Client: The target is a thioredoxin domain-containing protein from Pseudomonadota.

Target sequence: MAALLAGGLPLAGQAQFRLQRWPAGTPAPALPPTDIQGGEHHLAALRGRVVLVNFWATWCGPCKEEMPTLQTLAELEGERIAVLAVNSRERPATVRRYLAATQLKLPVLLDPRGEATRAWQIEAFPTTILIDTSGQPRQVVTGAVDWTGQDAARWIDALGGRRA

Starting minibinder: MIEELKETLKKIVEEAKKEGLDEEYDFIKEMLDFFVRSVRTEEDADIFLEYLLDQIEDYFGSGSSIYKELYNKFR

Folding the sequences together gives this model.
Amino acid sequence: MAALLAGGLPLAGQAQFRLQRWPAGTPAPALPPTDIQGGEHHLAALRGRVVLVNFWATWCGPCKEEMPTLQTLAELEGERIAVLAVNSRERPATVRRYLAATQLKLPVLLDPRGEATRAWQIEAFPTTILIDTSGQPRQVVTGAVDWTGQDAARWIDALGGRRA
Amino acid sequence: MIEELKETLKKIVEEAKKEGLDEEYDFIKEMLDFFVRSVRTEEDADIFLEYLLDQIEDYFGSGSSIYKELYNKFR
Repeated sequence: MAALLAGGLPLAGQAQFRLQRWPAGTPAPALPPTDIQGGEHHLAALRGRVVLVNFWATWCGPCKEEMPTLQTLAELEGERIAVLAVNSRERPATVRRYLAATQLKLPVLLDPRGEATRAWQIEAFPTTILIDTSGQPRQVVTGAVDWTGQDAARWIDALGGRRA
Repeated sequence: MIEELKETLKKIVEEAKKEGLDEEYDFIKEMLDFFVRSVRTEEDADIFLEYLLDQIEDYFGSGSSIYKELYNKFR
């Protein structure tokens, strides 16, 4: 029986994205080691997992639209992936105020001076770097994505976090 | 505010390019690109302006012409 789609559901997070390769042979730059709640996140300790490093800002509408899908992905995949949300060039108080008003549960790393943002060559927000299970960055995704969708699944599967 | 800030940033970029102010050009062009690609509401534009003024103060100082122009027009 064909489902009647009258009334159309609103689509959240729908935006055009661009997929590019990370420069071959270039290692991951440093990340801030501690999240806003004091947890430590070292890429070396995350080997064996696909890692998504997401660069965002509180003024970035598309970032805020995709963030729930990143959180859902992290919850569904468990220890097969790690998602780190790097806040770019904002004061800690601004970020804390934003987080107090949301239910975001992803680890939030603070980059208030833009050192990681520059080292990772981030030119737009949101940008998500996909890192394979050996700790090597492979893909750069610029723009908002439904991280629970088929494109994201294919990207993650290609990086070694797959085949249940 | 979104359209007014966008046009002001474009004007600043054009002036910096014309005057050969490479650091101001690179910085403001980057900020313009972030703004155009990522800011969708007047509320977020206001938050972006605060962020922008903080960055300009750090890089160029609150006495710079670009700081004063943005502050006086939008604050």

Consultant: All structures and effects on binding discussed here are computed predictions, not measurements.

Client: The first variant makes the binder edits Arg37Met and Val39Met. Arg37 grazes target Pro62, Glu123 and Ala124, and Val39 rests against target Trp59. Is binding increased, decreased or unchanged?

Consultant: Predicted to be about unchanged, so the starting design remains the baseline. Met37 meets target Ala124 and Met39 keeps the Trp59 contact, apparently adding little.

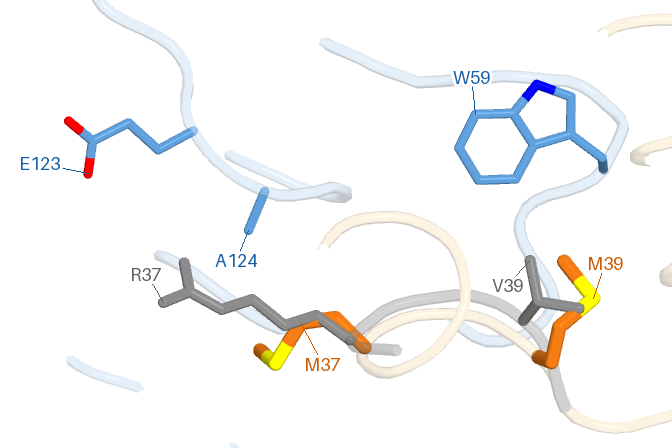
Arg37Met and Val39Met near target Trp59, Glu123 and Ala124, with old side chains gray, new ones orange and target residues blue. Only one of the repeated predictions is pictured each time, with dashes for its possible hydrogen bonds; the discussion ignores those that don't recur across predictions.

Client: Briefly, what about Arg37Lys alone, at that same lightly touching position?

Consultant: No appreciable predicted effect, and it is not kept. Lys37 lies against target Glu123 and Ala124, forming a salt bridge with the glutamate. Competition from water may limit that bridge's value.

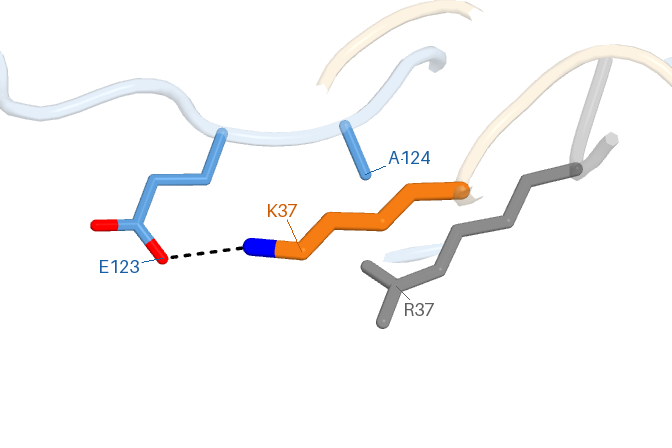
Arg37Lys beside target Glu123 and Ala124.

Client: Binder Arg40 contacts target Pro62, and binder Phe48 contacts target Trp59. Is Arg40His with Phe48Arg a downgrade from the baseline?

Consultant: Yes, a predicted downgrade, so both are dropped. The binder cannot be placed reliably, leaving its contacts unknown. Putting a charge where an aromatic ring meets tryptophan is a plausible cause, though the edits are not separated.

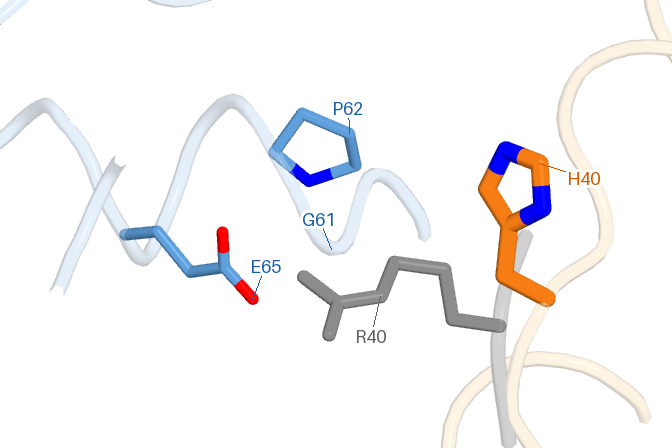
Arg40His overlaid on the baseline pose, with target Gly61, Pro62 and Glu65.

Client: How do Ser38Tyr and Gln55Asn affect recognition? Ser38 touches target Trp59 and Cys60 and hydrogen-bonds to the backbones of Gly61 and Phe125. Gln55 only brushes target Arg89.

Consultant: Predicted recognition improves, and this becomes the baseline. Tyr38 keeps serine's contacts and adds packing against target Pro62 and Phe125, while Asn55 still just brushes Arg89. Elsewhere, binder Glu50 engages target Thr94 and Arg97, binder Glu57 pairs with target Arg91, and binder Phe34 leaves target Glu123. The ring probably fills spare room, but neither edit can be credited alone.

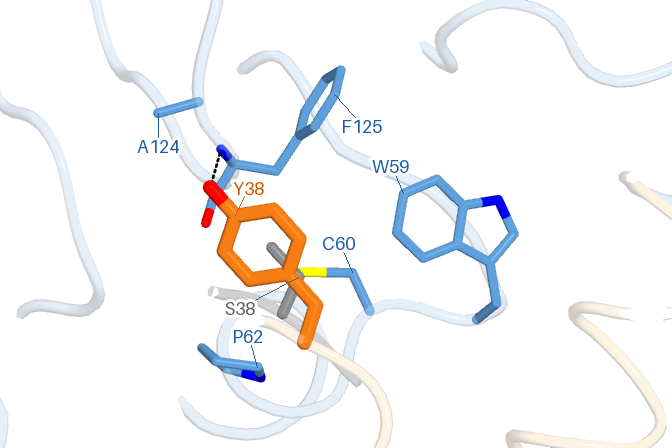
Ser38Tyr among target Trp59, Cys60, Pro62, Ala124 and Phe125.

Client: Binder Phe34 lies against target Trp59 and Phe125, while binder Ser65 has no lasting target contact. Does Phe34Asn with Ser65Lys leave binding intact?

Consultant: Yes, and predicted binding improves, so both carry forward. Asn34 retains only Trp59, and Lys65 has no steady partner on the target. The contacts do not explain the gain.

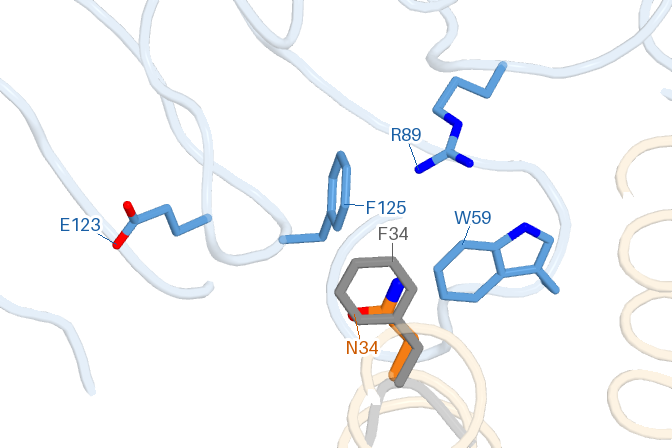
Phe34Asn with target Trp59, Arg89, Glu123 and Phe125.

Client: Classify the effect of Asp54Gln with Asn55Asp. Asp54 holds target Arg91 through packing, a salt bridge and a backbone hydrogen bond. Asn55 now hydrogen-bonds to the backbone of target Arg89.

Consultant: Predicted binding is greatly decreased, and the baseline stands. The binder shifts, with Gln54 hydrogen-bonding to target Arg97 and Asp55 to target Thr94. Binder Asn34 loses target Trp59, binder Tyr38 loses target Cys60 and Gly61, and binder Arg37 nears the like-charged target Arg89. The old pair may help keep the interface aligned.

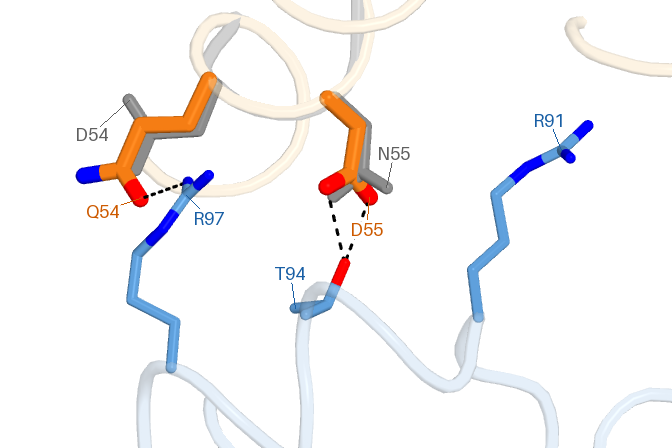
Asp54Gln and Asn55Asp with target Arg91, Thr94 and Arg97, the old binder overlaid on the new pose.

Client: Neither Leu21 nor Lys65 of the binder steadily touches the target. In brief, Leu21Glu plus Lys65Ser and binding?

Consultant: They impair it in the prediction and are not kept. Neither new residue engages the target. Binder Tyr59 gains contact with target Arg113, and binder Asp54 loses its backbone hydrogen bond to target Arg91, but the link to these edits is unclear.

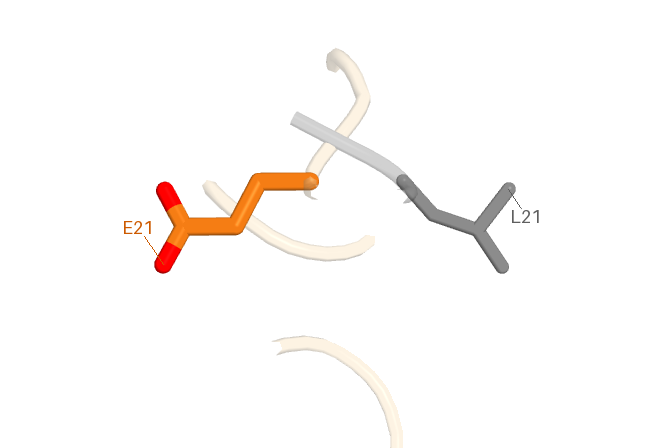
Leu21Glu, with the old binder overlaid on the new pose and no target residue near enough to draw.

Client: Binder Leu53, in the third helix, also lacks a stable target contact. Should Leu53Glu count as a downgrade?

Consultant: Yes, a large predicted downgrade, so leucine stays. Glu53 makes no stable target contact either, so the contacts offer no explanation. Leucine may support the binder's own fold, where a charge could be disruptive.

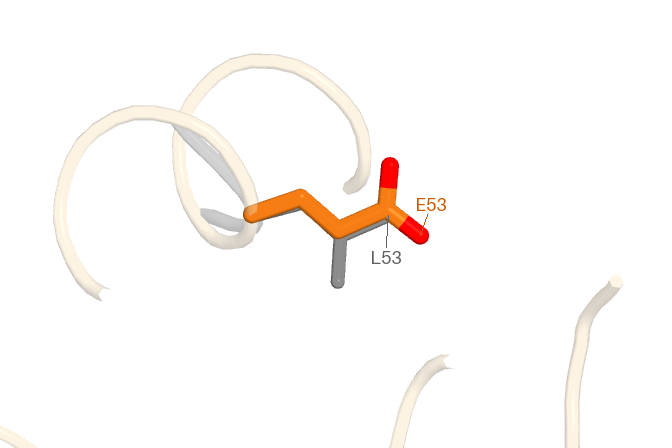
Leu53Glu, with no target residue close enough to show.

Client: Help me understand how Tyr38Pro with Arg40Glu affects recognition. Tyr38 nestles among target Trp59, Cys60, Pro62, Ala124 and Phe125, hydrogen-bonding to the Gly61 and Phe125 backbones. Arg40 skims target Pro62.

Consultant: Modelled recognition suffers badly, and both are discarded. No dependable bound arrangement emerges. Proline lacks both tyrosine's aromatic ring and a backbone NH, so it probably costs packing and distorts the helix, though Glu40 may contribute.

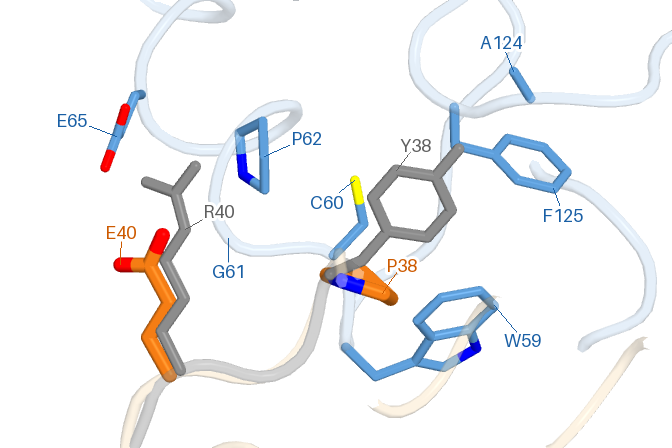
Tyr38Pro and Arg40Glu overlaid on the baseline pose, with target Trp59, Cys60, Gly61, Pro62 and Phe125.

Client: Binder Phe27 grazes target Arg89, and binder Asp44 forms a salt bridge with target Lys64. Does binding survive Phe27Asp and Asp44Leu intact?

Consultant: No, predicted binding is impaired, and the baseline holds. Asp27 still only grazes Arg89, and Leu44 trades the salt bridge for contact with target Trp59. Binder Asn55 and Tyr59 gain hydrogen bonds to Arg89. The lost charge pair may outweigh these gains, or removing Phe27 may carry its own cost.

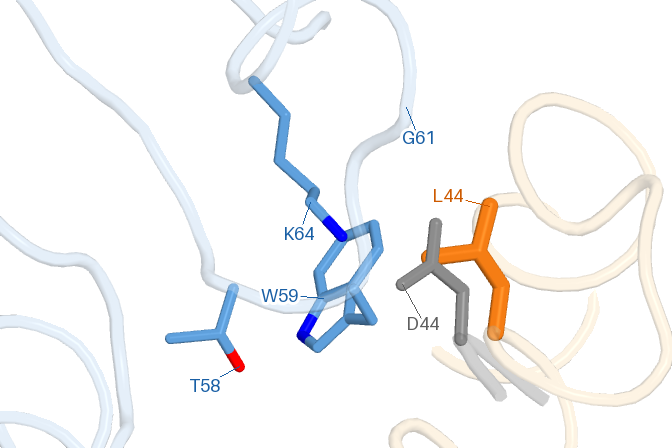
Asp44Leu near target Thr58, Trp59, Gly61 and Lys64.

Client: How would you classify Glu30Lys with Phe48Asn? Glu30 makes a salt bridge with target Arg89, and Phe48 leans on target Trp59.

Consultant: Expected binding is sharply decreased, with no trustworthy placement, so neither is kept. Lysine could repel Arg89, and asparagine offers Trp59 little nonpolar surface. Both variants replacing Phe48 fare worse, suggesting its ring matters, although each carries another edit.

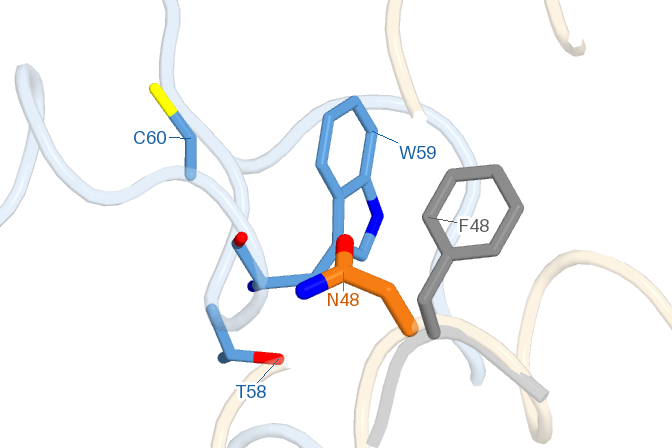
Phe48Asn overlaid on the baseline pose, with target Thr58, Trp59 and Cys60.

Client: Val39, in a binder loop, now only skims target Trp59. Briefly, Val39Trp and binding?

Consultant: It severely impairs predicted binding, so valine stays. The complex is too uncertain to assign contacts. Flexible methionine is tolerated here alongside Arg37Met, so tryptophan's rigid bulk may be the problem.

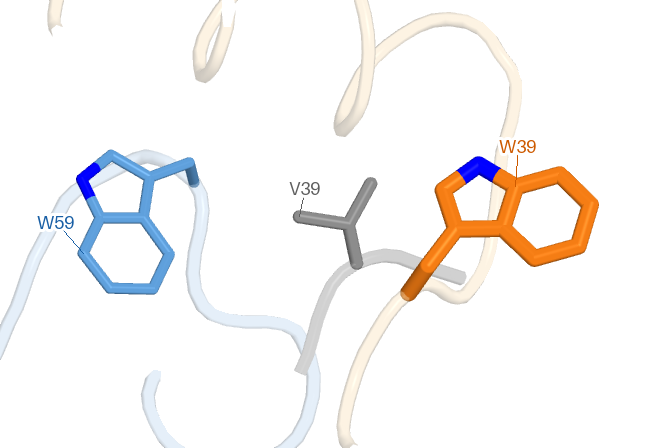
Val39Trp overlaid on the baseline pose beside target Trp59.

Client: Is Arg40Tyr with Asp54Asn a downgrade? Arg40 lightly touches target Pro62, and Asp54 has its salt bridge, packing and backbone hydrogen bond with target Arg91.

Consultant: No, a predicted upgrade, and the new baseline. Tyr40 settles against target Gly61 and Pro62, while Asn54 still touches and hydrogen-bonds to Arg91. Binder Tyr38 loses target Ala124. Aromatic rings pair well with proline, which may explain the gain, though the edits come together. A charge at position 54 appears dispensable here.

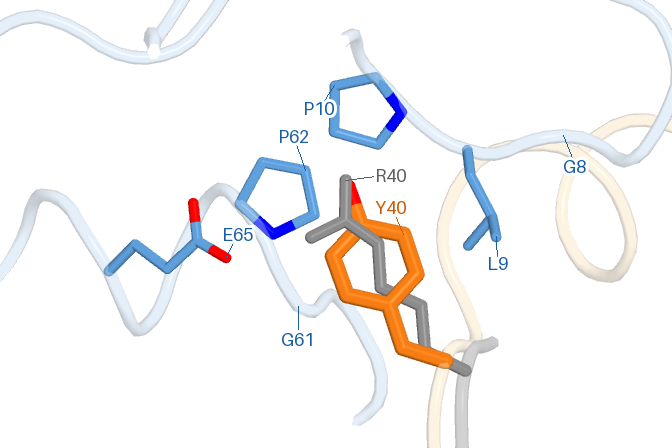
Arg40Tyr with target residues including Gly61, Pro62 and Glu65.

Client: Binder Ile47, in the third helix, touches target Thr58 and Trp59. What does Ile47Phe do to recognition?

Consultant: Computed recognition improves, and the edit joins the baseline. Phe47 keeps both contacts and also reaches target Thr94, Arg97 and Tyr98. Binder Glu43 and Asp46 gain salt bridges to target Lys64 and Arg97 respectively, and binder Glu50 packs against Thr94. This edit stands alone, so it earns the credit, probably because the larger ring spans the gap between the target's loop and its neighbouring helix.

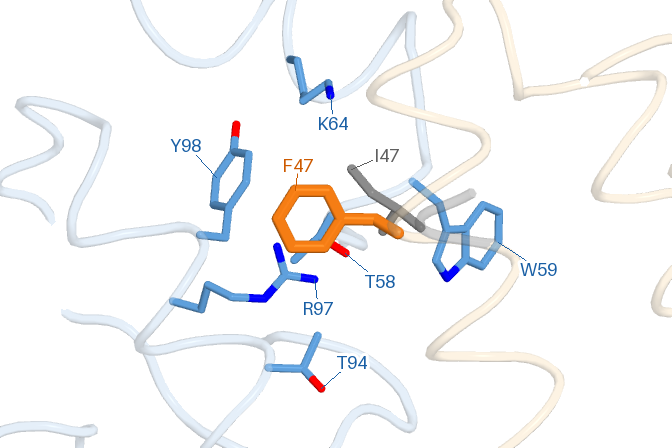
Ile47Phe among target Thr58, Trp59, Lys64, Thr94, Arg97 and Tyr98.

Client: Do Glu50Arg and Tyr51Glu leave binding intact? Glu50 touches and hydrogen-bonds to target Thr94 and pairs with target Arg97. Tyr51 lies against target Trp59 and Arg89.

Consultant: No, they greatly impair predicted binding and are dropped. The binder finds no reliable position. Arg50 would bring a positive charge toward Arg97, and Glu51 removes a ring from beside Trp59; either could be responsible.

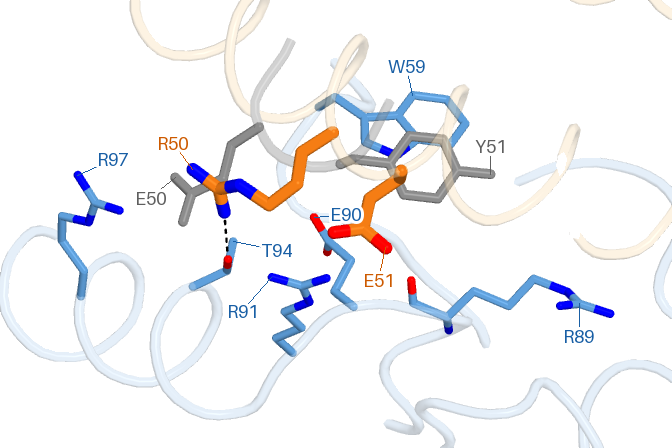
Glu50Arg and Tyr51Glu with target Trp59, Arg89, Thr94 and Arg97.

Client: Classify Glu50Trp with Asp58Trp. Glu50 has those same contacts with target Thr94 and Arg97, and Asp58 forms a salt bridge with target Arg91.

Consultant: Predicted binding is strongly decreased, and the baseline stays. New contacts cannot be assigned with confidence. Both edits replace an arginine's acidic partner with a bulky ring, so lost charge pairing and crowding are plausible causes.

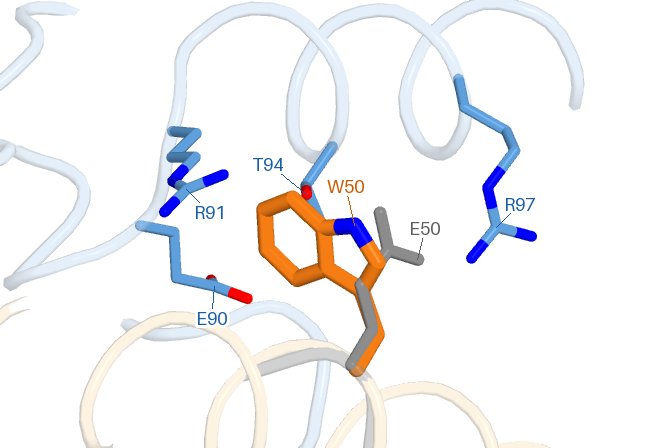
Glu50Trp overlaid on the baseline pose, with target Glu90, Arg91, Thr94 and Arg97.

Client: Which design is best overall?

Consultant: The one carrying Phe34Asn, Ser38Tyr, Arg40Tyr, Ile47Phe, Asp54Asn, Gln55Asn and Ser65Lys. Its predicted binding is far better than the starting design's, and its interface is modelled with confidence.

Final sequence: MIEELKETLKKIVEEAKKEGLDEEYDFIKEMLDNFVRYVYTEEDADFFLEYLLNNIEDYFGSGSKIYKELYNKFR

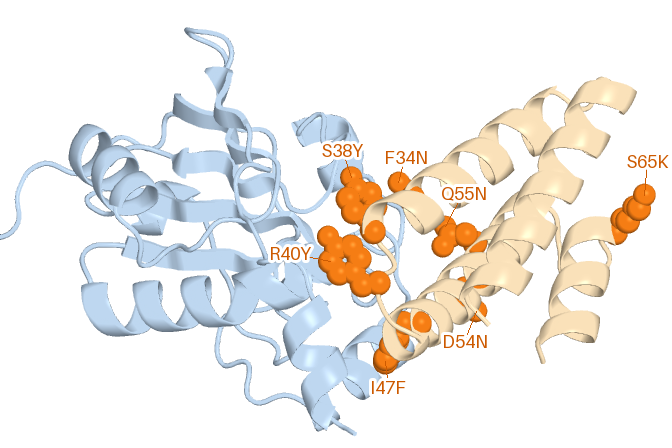
The final complex, with the target pale blue, the binder pale orange and side chains that differ from the start as orange spheres.

Client: What does this target want from a binder?

Consultant: The predictions favor aromatic packing around target Trp59, supplied by binder Tyr38, Phe47, Phe48 and Tyr51, with binder Tyr40 covering target Gly61 and Pro62. Tyr38 also hydrogen-bonds to the target backbone. Phe47 has the clearest support, as the only gain from an isolated edit.

Around that patch, they favor acidic binder residues facing the target's positive charges: Glu43 and Asp44 for Lys64, Asp46 and Glu50 for Arg97, and Glu57 and Asp58 for Arg91. Neutral asparagines at binder positions 54 and 55 provide hydrogen bonds to target Arg91 and the Arg89 backbone.

On the binder, they disfavor tryptophan at 39 and glutamate at 53. Less certainly, because the edits come in pairs, they disfavor proline at 38, glutamine at 54 with aspartate at 55, polar replacements for the rings at 48 and 51, and loss of the acids at 44, 50 and 58.